Student: The target is dinitrogenase iron-molybdenum cofactor biosynthesis protein.

Target sequence: MKIGISSTGKDLTATVDQRFGRCPYFLMVDTDTMHTTAVANRQAQAGGGAGIQAAQELANAGVHAVISGNVGPNAFRTLQAAGIEIITGVSGTAAEAVEQYQKGRLSSSQKPSVDSHHGARTEER

Starting minibinder: PEREFAEAALRYYRENGGKVTFQDLKLIYLELLRRGFAIDFETAKRYYEKYKNFSEEELKRAVREN

Co-folded model of the target and the binder:
Amino acid sequence: MKIGISSTGKDLTATVDQRFGRCPYFLMVDTDTMHTTAVANRQAQAGGGAGIQAAQELANAGVHAVISGNVGPNAFRTLQAAGIEIITGVSGTAAEAVEQYQKGRLSSSQKPSVDSHHGARTEER
Amino acid sequence: PEREFAEAALRYYRENGGKVTFQDLKLIYLELLRRGFAIDFETAKRYYEKYKNFSEEELKRAVREN
């Protein structure tokens, strides 16, 4: 099964990025083989729509689940429409996140992350 | 990090009623990364292939001798 993790760096020792749409890398992990690749997020510096575009790219790559800190409403909707499991509120390293996922200790989030104080940037998460 | 792998393998062996599985390999690999060891999955897999059929006593010896 393939999962995508928003990451600050190129390997599993990097931190889970708190921003889904603006993270510098997505780590693509095959949880059956542990094969891991880092994909630079082309949307990290986009003017707008970063979350939607990142979600579309993960869907096109065949990702079954996403692990991130925060996922804004538009990205969440895009991921959900693609049938992708959405796991938010995750911190620590990507390796820690994969470990918790493999142990069945992470559950799907039922609604997007919102930052009502900083609203203009919600979808870039 | 072979000693640390053997230590973890022994723990899973005891917890699983006398075996170390491929799922355990994946979890041991992630645990070693979490503990700060520089290890890739292919190296962890080589340790798993070496130890997967060891008895408890053989695993204990591997821990002592690495």
């Amino acid at each position: 099964m393939k999962i995508g993790i928003s990451s600050t760096g190129k390997d599993l020792t990097a931190t889970v990025d708190q921003r889904f749409g603006r993270c510098p890398y997505f780590l693509m992990v095959d949880t059956d083989t542990m094969h891991t690749t880092a994909v630079a997020n082309r949307q990290a510096q986009a003017g707008g729509g970063a979350g939607i575009q990142a979600a579309q790219e993960l869907a096109n790559a065949g990702v079954h689940a996403v692990i991130s800190g925060n996922v804004g409403p538009n990205a969440f909707r895009t991921l959900q429409a693609a049938g992708i499991e959405i796991i938010t509120g995750v911190s620590g390293t990507a390796a820690e996140a994969v470990e918790q996922y493999q142990k069945g200790r992470l559950s799907s989030s039922q609604k997007p992350s919102v930052d009502s104080h900083h609203g203009a940037r919600t979808e870039e998460r | 990090p072979e000693r640390e792998f053997a230590e973890a393998a022994l723990r899973y062996y005891r917890e699983n009623g006398g075996k170390v599985t491929f799922q355990d390999l994946k979890l041991i690999y992630l645990e070693l990364l979490r503990r700060g060891f520089a290890i890739d999955f292919e190296t962890a897999k080589r340790y798993y292939e070496k130890y997967k059929n060891f008895s408890e006593e053989e695993l204990k010896r591997a821990v002592r001798e690495n």

All structures and binding effects here are computed rather than measured, so they may be mistaken.

Do F22H, L27N, R34L and F41E together reduce the binder's affinity?

Tutor: Yes, predicted affinity falls sharply, and no reliable complex emerges. In the parent sequence, binder Phe22 grazes target Asp32, Leu27 lies against Lys103, and Phe41 against Met34. Binder Arg34 touches target Glu96 and forms a salt bridge with Glu99. Several nonpolar side chains turn polar as that charge disappears, so no single substitution can be blamed.

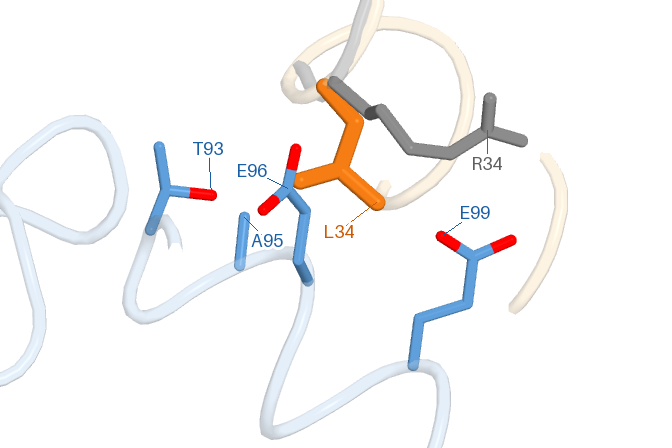
R34L, overlaid on the parent's pose near target Glu96 and Glu99, with the old side chain gray, the new one orange and target residues blue. The close-ups each come from a single predicted structure, whose polar contacts are dashed; a bond that most other predictions lack is treated as absent in the text.

Student: Where does the Q23M, Y29P, R34V, F41V mutant stand against the parent sequence?

Tutor: Far behind in predicted binding, with no convincing placement. Binder Gln23 only brushes target Gln102, but Tyr29 and Phe41 both rest on target Met34. Removing their rings may uncover that methionine, and proline could disrupt the binder's second helix.

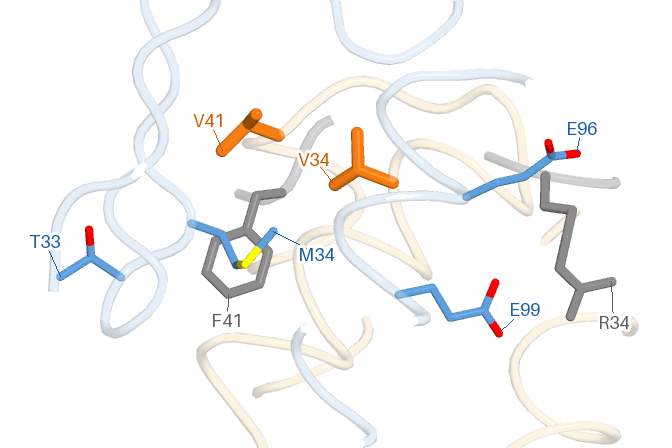
R34V and F41V, overlaid on the parent's pose near target Thr33, Met34, Glu96 and Glu99.

Student: What's the likely effect of L30F?

Tutor: A large predicted loss, leaving the binding arrangement uncertain. Leu30, on the second helix, nestles among target Met34, Ala95, Val98 and Glu99. Phenylalanine is also hydrophobic, so its broad, rigid ring is probably the wrong shape for this spot.

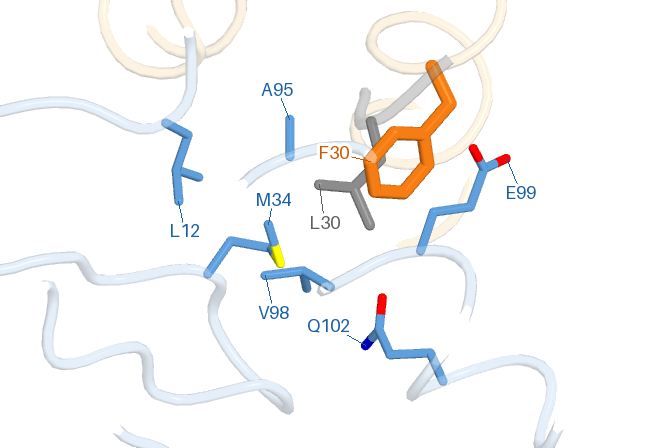
L30F beside target Met34, Ala95, Val98 and Glu99.

Student: Do L27W, L30Q, E31K and R34Y weaken binding?

Tutor: Yes, modelled affinity drops steeply, and the binder finds no dependable position. Glutamine puts a polar group into Leu30's largely greasy site. Bulky rings also replace Leu27 and Arg34, and the charge reverses at binder Glu31, which skims target Glu99. Any of these could contribute.

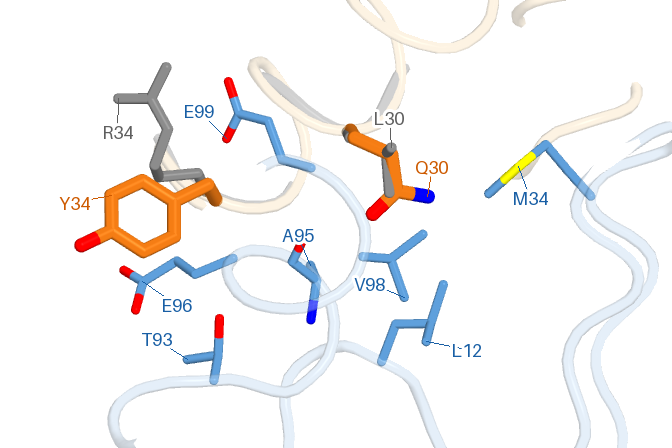
R34Y and L30Q, overlaid on the parent's pose near target Met34, Ala95, Glu96, Val98 and Glu99.

Student: How does the P1M, Y13H, E57A, K60A mutant compare?

Tutor: It is predicted to trail the parent sequence. These positions, at the binder's tip and in its first and fourth helices, have no lasting contact with the target before or after. The contacts don't explain the loss.

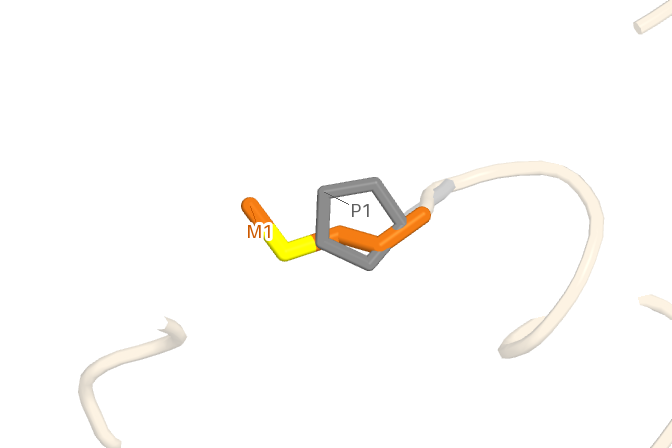
P1M, with no target residue near enough to draw.

Student: What should I expect from F22H, L27H, L33V and F41L?

Tutor: Likely a large loss, with no trustworthy complex predicted. Binder Leu33 reaches target Leu12 and Ala95, and valine is shorter and less suited to a helix. Phe41 also loses its ring, and positions 22 and 27 become more polar. Poorer nonpolar packing is a plausible cause.

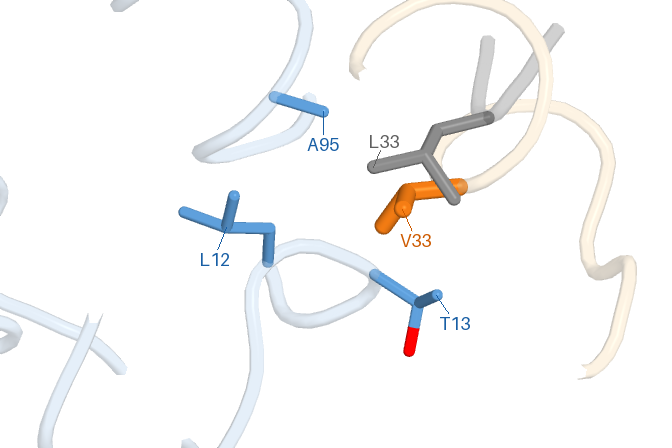
L33V beside target Leu12, Thr13 and Ala95.

Student: Do F22R, A38I, T43Q and Y48W lower affinity?

Tutor: Yes, predicted affinity decreases. Binder Arg22 brushes target Asp32 and Thr33, but makes no salt bridge despite the nearby acid. The other substitutions, in a loop and the third helix, make no steady contact, so the cause is unclear.

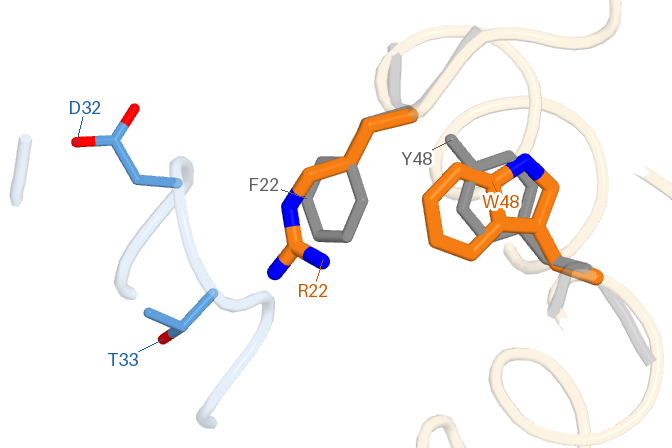
F22R and Y48W, with target Asp32 and Thr33.

Student: Where does the Y13H, F22Y, E31Q, Y48W mutant stand?

Tutor: Ahead in predicted binding, so it becomes the parent sequence. Binder Tyr22 hydrogen-bonds to the backbone of target Asp32, which phenylalanine, lacking a hydroxyl, only grazed. Binder Gln31 lies against target Glu99 and hydrogen-bonds to it, replacing an acid that may have been repelled. His13 and Trp48 stay off the interface. The new bonds could explain the gain, though no substitution is tested alone.

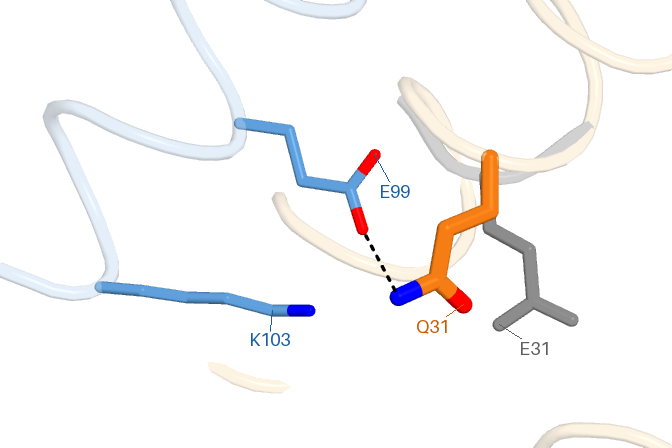
E31Q beside target Glu99 and Lys103.

Student: What's the likely effect of L27F?

Tutor: A predicted loss. Binder Leu27 touches target Lys103, and phenylalanine extends that to Glu99 and Gln102. However, binder Phe41 loses a contact it has with target Thr33 in this parent sequence. The ring may shift the binder, so touching more residues need not mean a better fit.

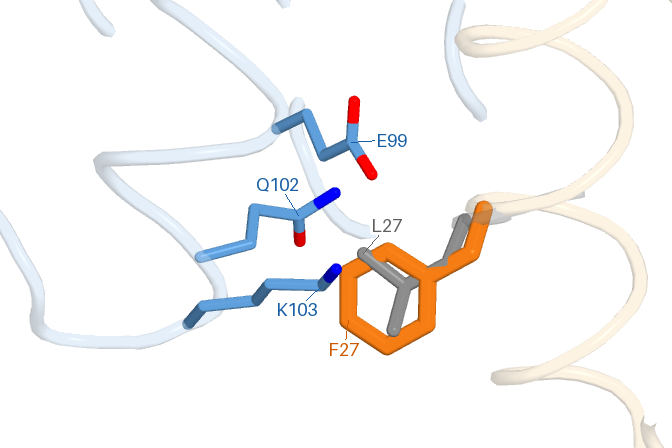
L27F beside target Glu99, Gln102 and Lys103.

Student: Does K26L reduce affinity?

Tutor: Yes, computed affinity falls heavily, and the docking becomes unreliable. Binder Lys26 lies along target Met34 and hydrogen-bonds to the backbone of Thr31. Leucine offers nonpolar surface but no side-chain donor, which suggests that lysine's reach and amino group matter.

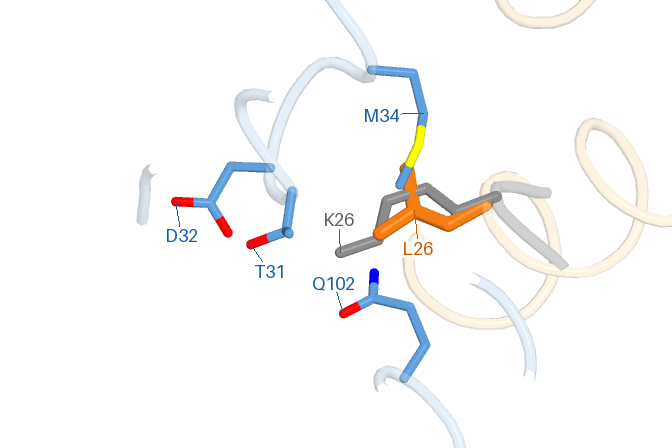
K26L beside target Thr31, Asp32 and Met34.

Student: How does L30M compare with the parent sequence?

Tutor: Far behind in the predictions, without a settled binding position. Methionine is close to leucine in size, but unbranched and more flexible. Together with L30F, this suggests that the site around target Met34, Ala95 and Val98 prefers leucine's particular shape.

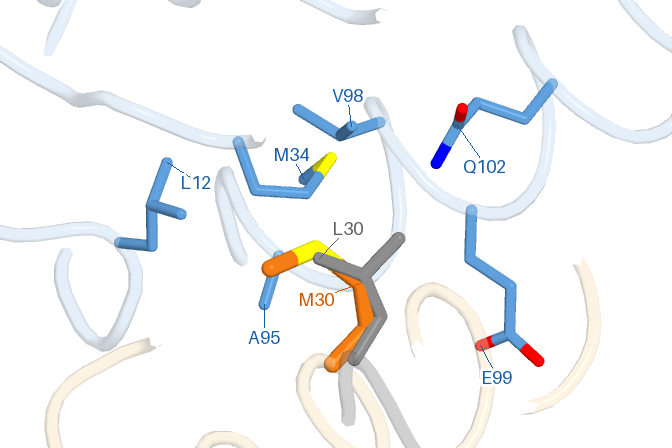
L30M beside target Met34, Ala95, Val98 and Glu99.

Student: What are Q31R, L33H, R34K and F41L likely to do?

Tutor: Cause a large predicted loss, with no credible complex. Lysine keeps the charge at binder position 34, but Gln31, the hydrogen-bond partner of target Glu99, is replaced. Histidine brings polarity toward target Leu12 and Ala95, and Phe41's ring goes too. Their effects can't be separated.

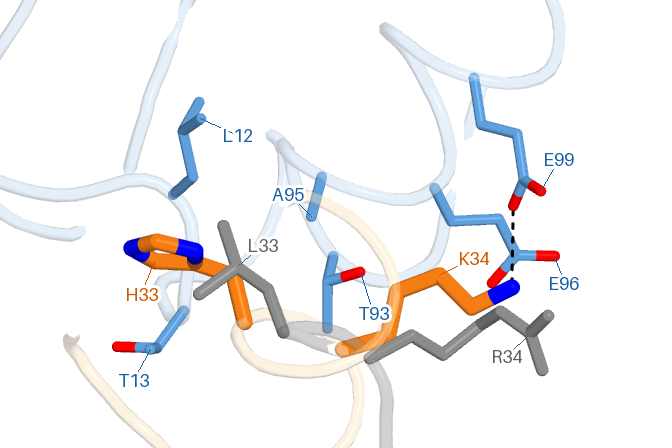
R34K and L33H near target Leu12, Ala95, Glu96 and Glu99.

Student: Does R34A weaken binding?

Tutor: No, predicted affinity increases, and this mutant becomes the parent sequence. Binder Ala34 still touches target Glu96, while the salt bridge to Glu99 is gone. An exposed salt bridge can be worth little, and alanine favors a helix with no long side chain to immobilize, which may explain the gain. The earlier replacements here all came with other substitutions, so they say little about this position.

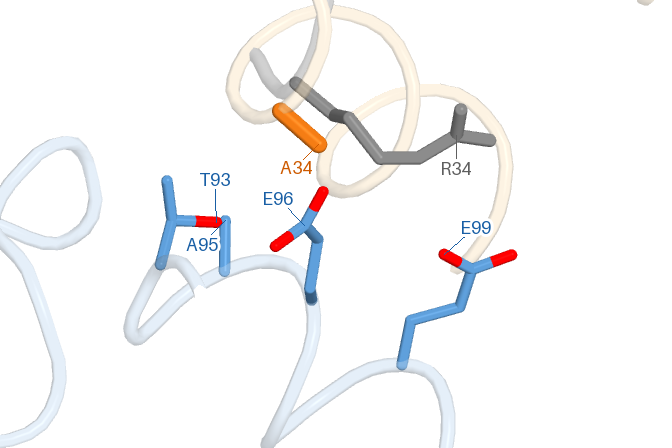
R34A beside target Ala95, Glu96 and Glu99.

Student: Where does F41H stand?

Tutor: Behind the parent sequence in modelled binding. On the binder's third helix, His41 keeps the contact with target Met34 and adds a hydrogen bond to the backbone of Thr33. That bond apparently fails to compensate for a smaller, more polar ring against the methionine.

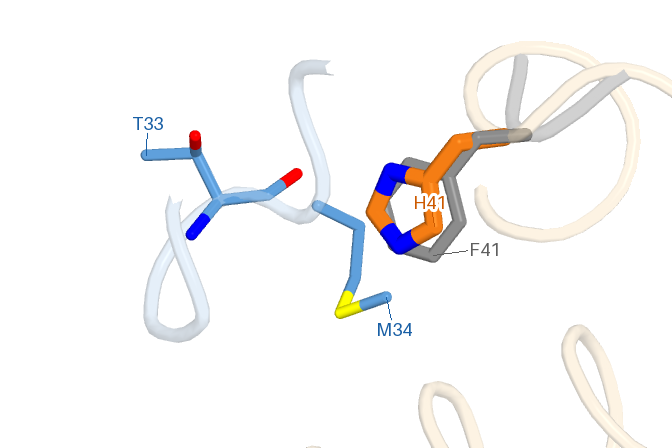
F41H beside target Thr33 and Met34.

Student: What's the likely effect of K26M, L27I, Q31F and F41Y?

Tutor: A large predicted loss, with the binder's placement in doubt. Met26 and Phe31 cannot make the side-chain hydrogen bonds to target Thr31 and Glu99. That fits the K26L result, though the altered shapes at binder positions 27 and 41 may also matter.

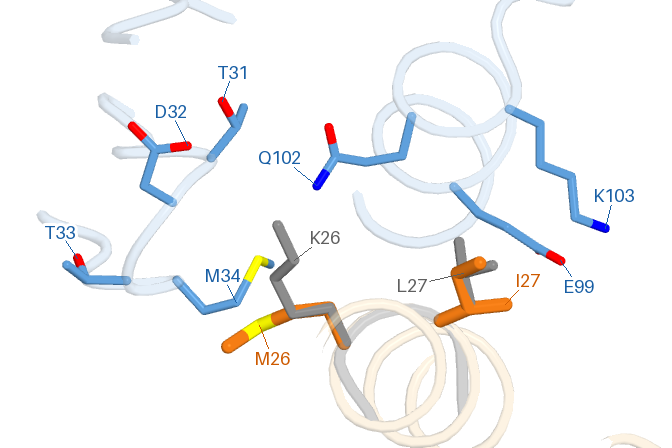
K26M and L27I, overlaid on the parent's pose near target Thr31, Met34, Gln102 and Lys103.

Student: Do K26E, L27A, L30R and L33K reduce affinity?

Tutor: Yes, expected affinity plunges, and no clear complex forms. Glu26 cannot donate lysine's hydrogen bond, and Ala27 offers less surface to target Lys103. Charges also replace Leu30 and Leu33, the latter touching target Leu12, Thr13 and Ala95 in the parent sequence. Burying charge there is probably costly.

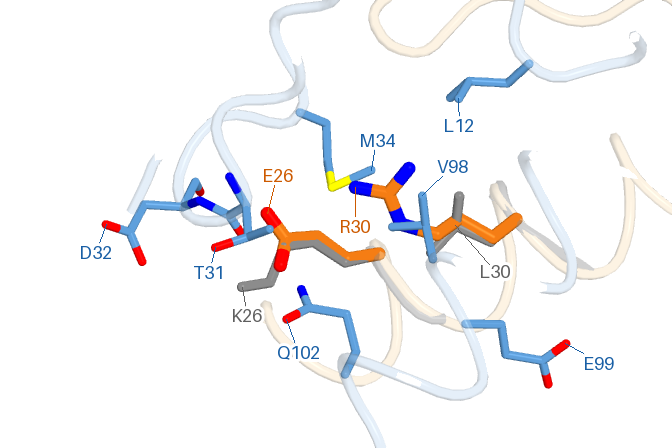
L30R and K26E, overlaid on the parent's pose near target Thr31, Met34, Val98 and Glu99.

Student: Which design is best overall?

Tutor: The one carrying Y13H, F22Y, E31Q, R34A and Y48W. It is predicted to bind far better than the starting design, with a confidently modelled interface.

Final sequence: PEREFAEAALRYHRENGGKVTYQDLKLIYLQLLARGFAIDFETAKRYWEKYKNFSEEELKRAVREN

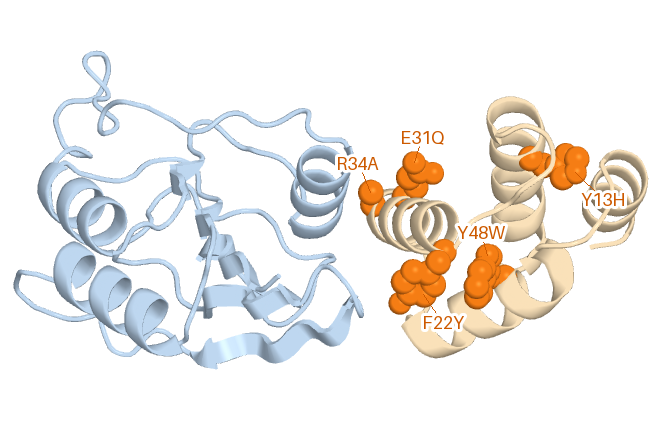
The final complex, with the target pale blue, the binder pale orange and the side chains that differ from the start as orange spheres.

Student: What does this target want from a binder?

Tutor: The predictions favor a closely fitted nonpolar center, supplied mostly by the binder's second helix. Leu30 sits among target Met34, Ala95 and Val98, Leu33 reaches Leu12, and Leu27 meets Lys103, while the rings of Tyr29 and Phe41 cover Met34.

Around that center they favor hydrogen-bond donors: Lys26 for the backbone of target Thr31 and, on evidence from a combined mutant, Tyr22 for the backbone of Asp32 and Gln31 for Glu99. At binder position 34, beside target Glu96, small alanine is preferred to arginine.

They argue against reshaping Leu30, removing Lys26's amino group, enlarging Leu27 to phenylalanine or swapping Phe41 for histidine, and less directly against putting charge into the center. An extra contact or hydrogen bond does not by itself improve predicted binding.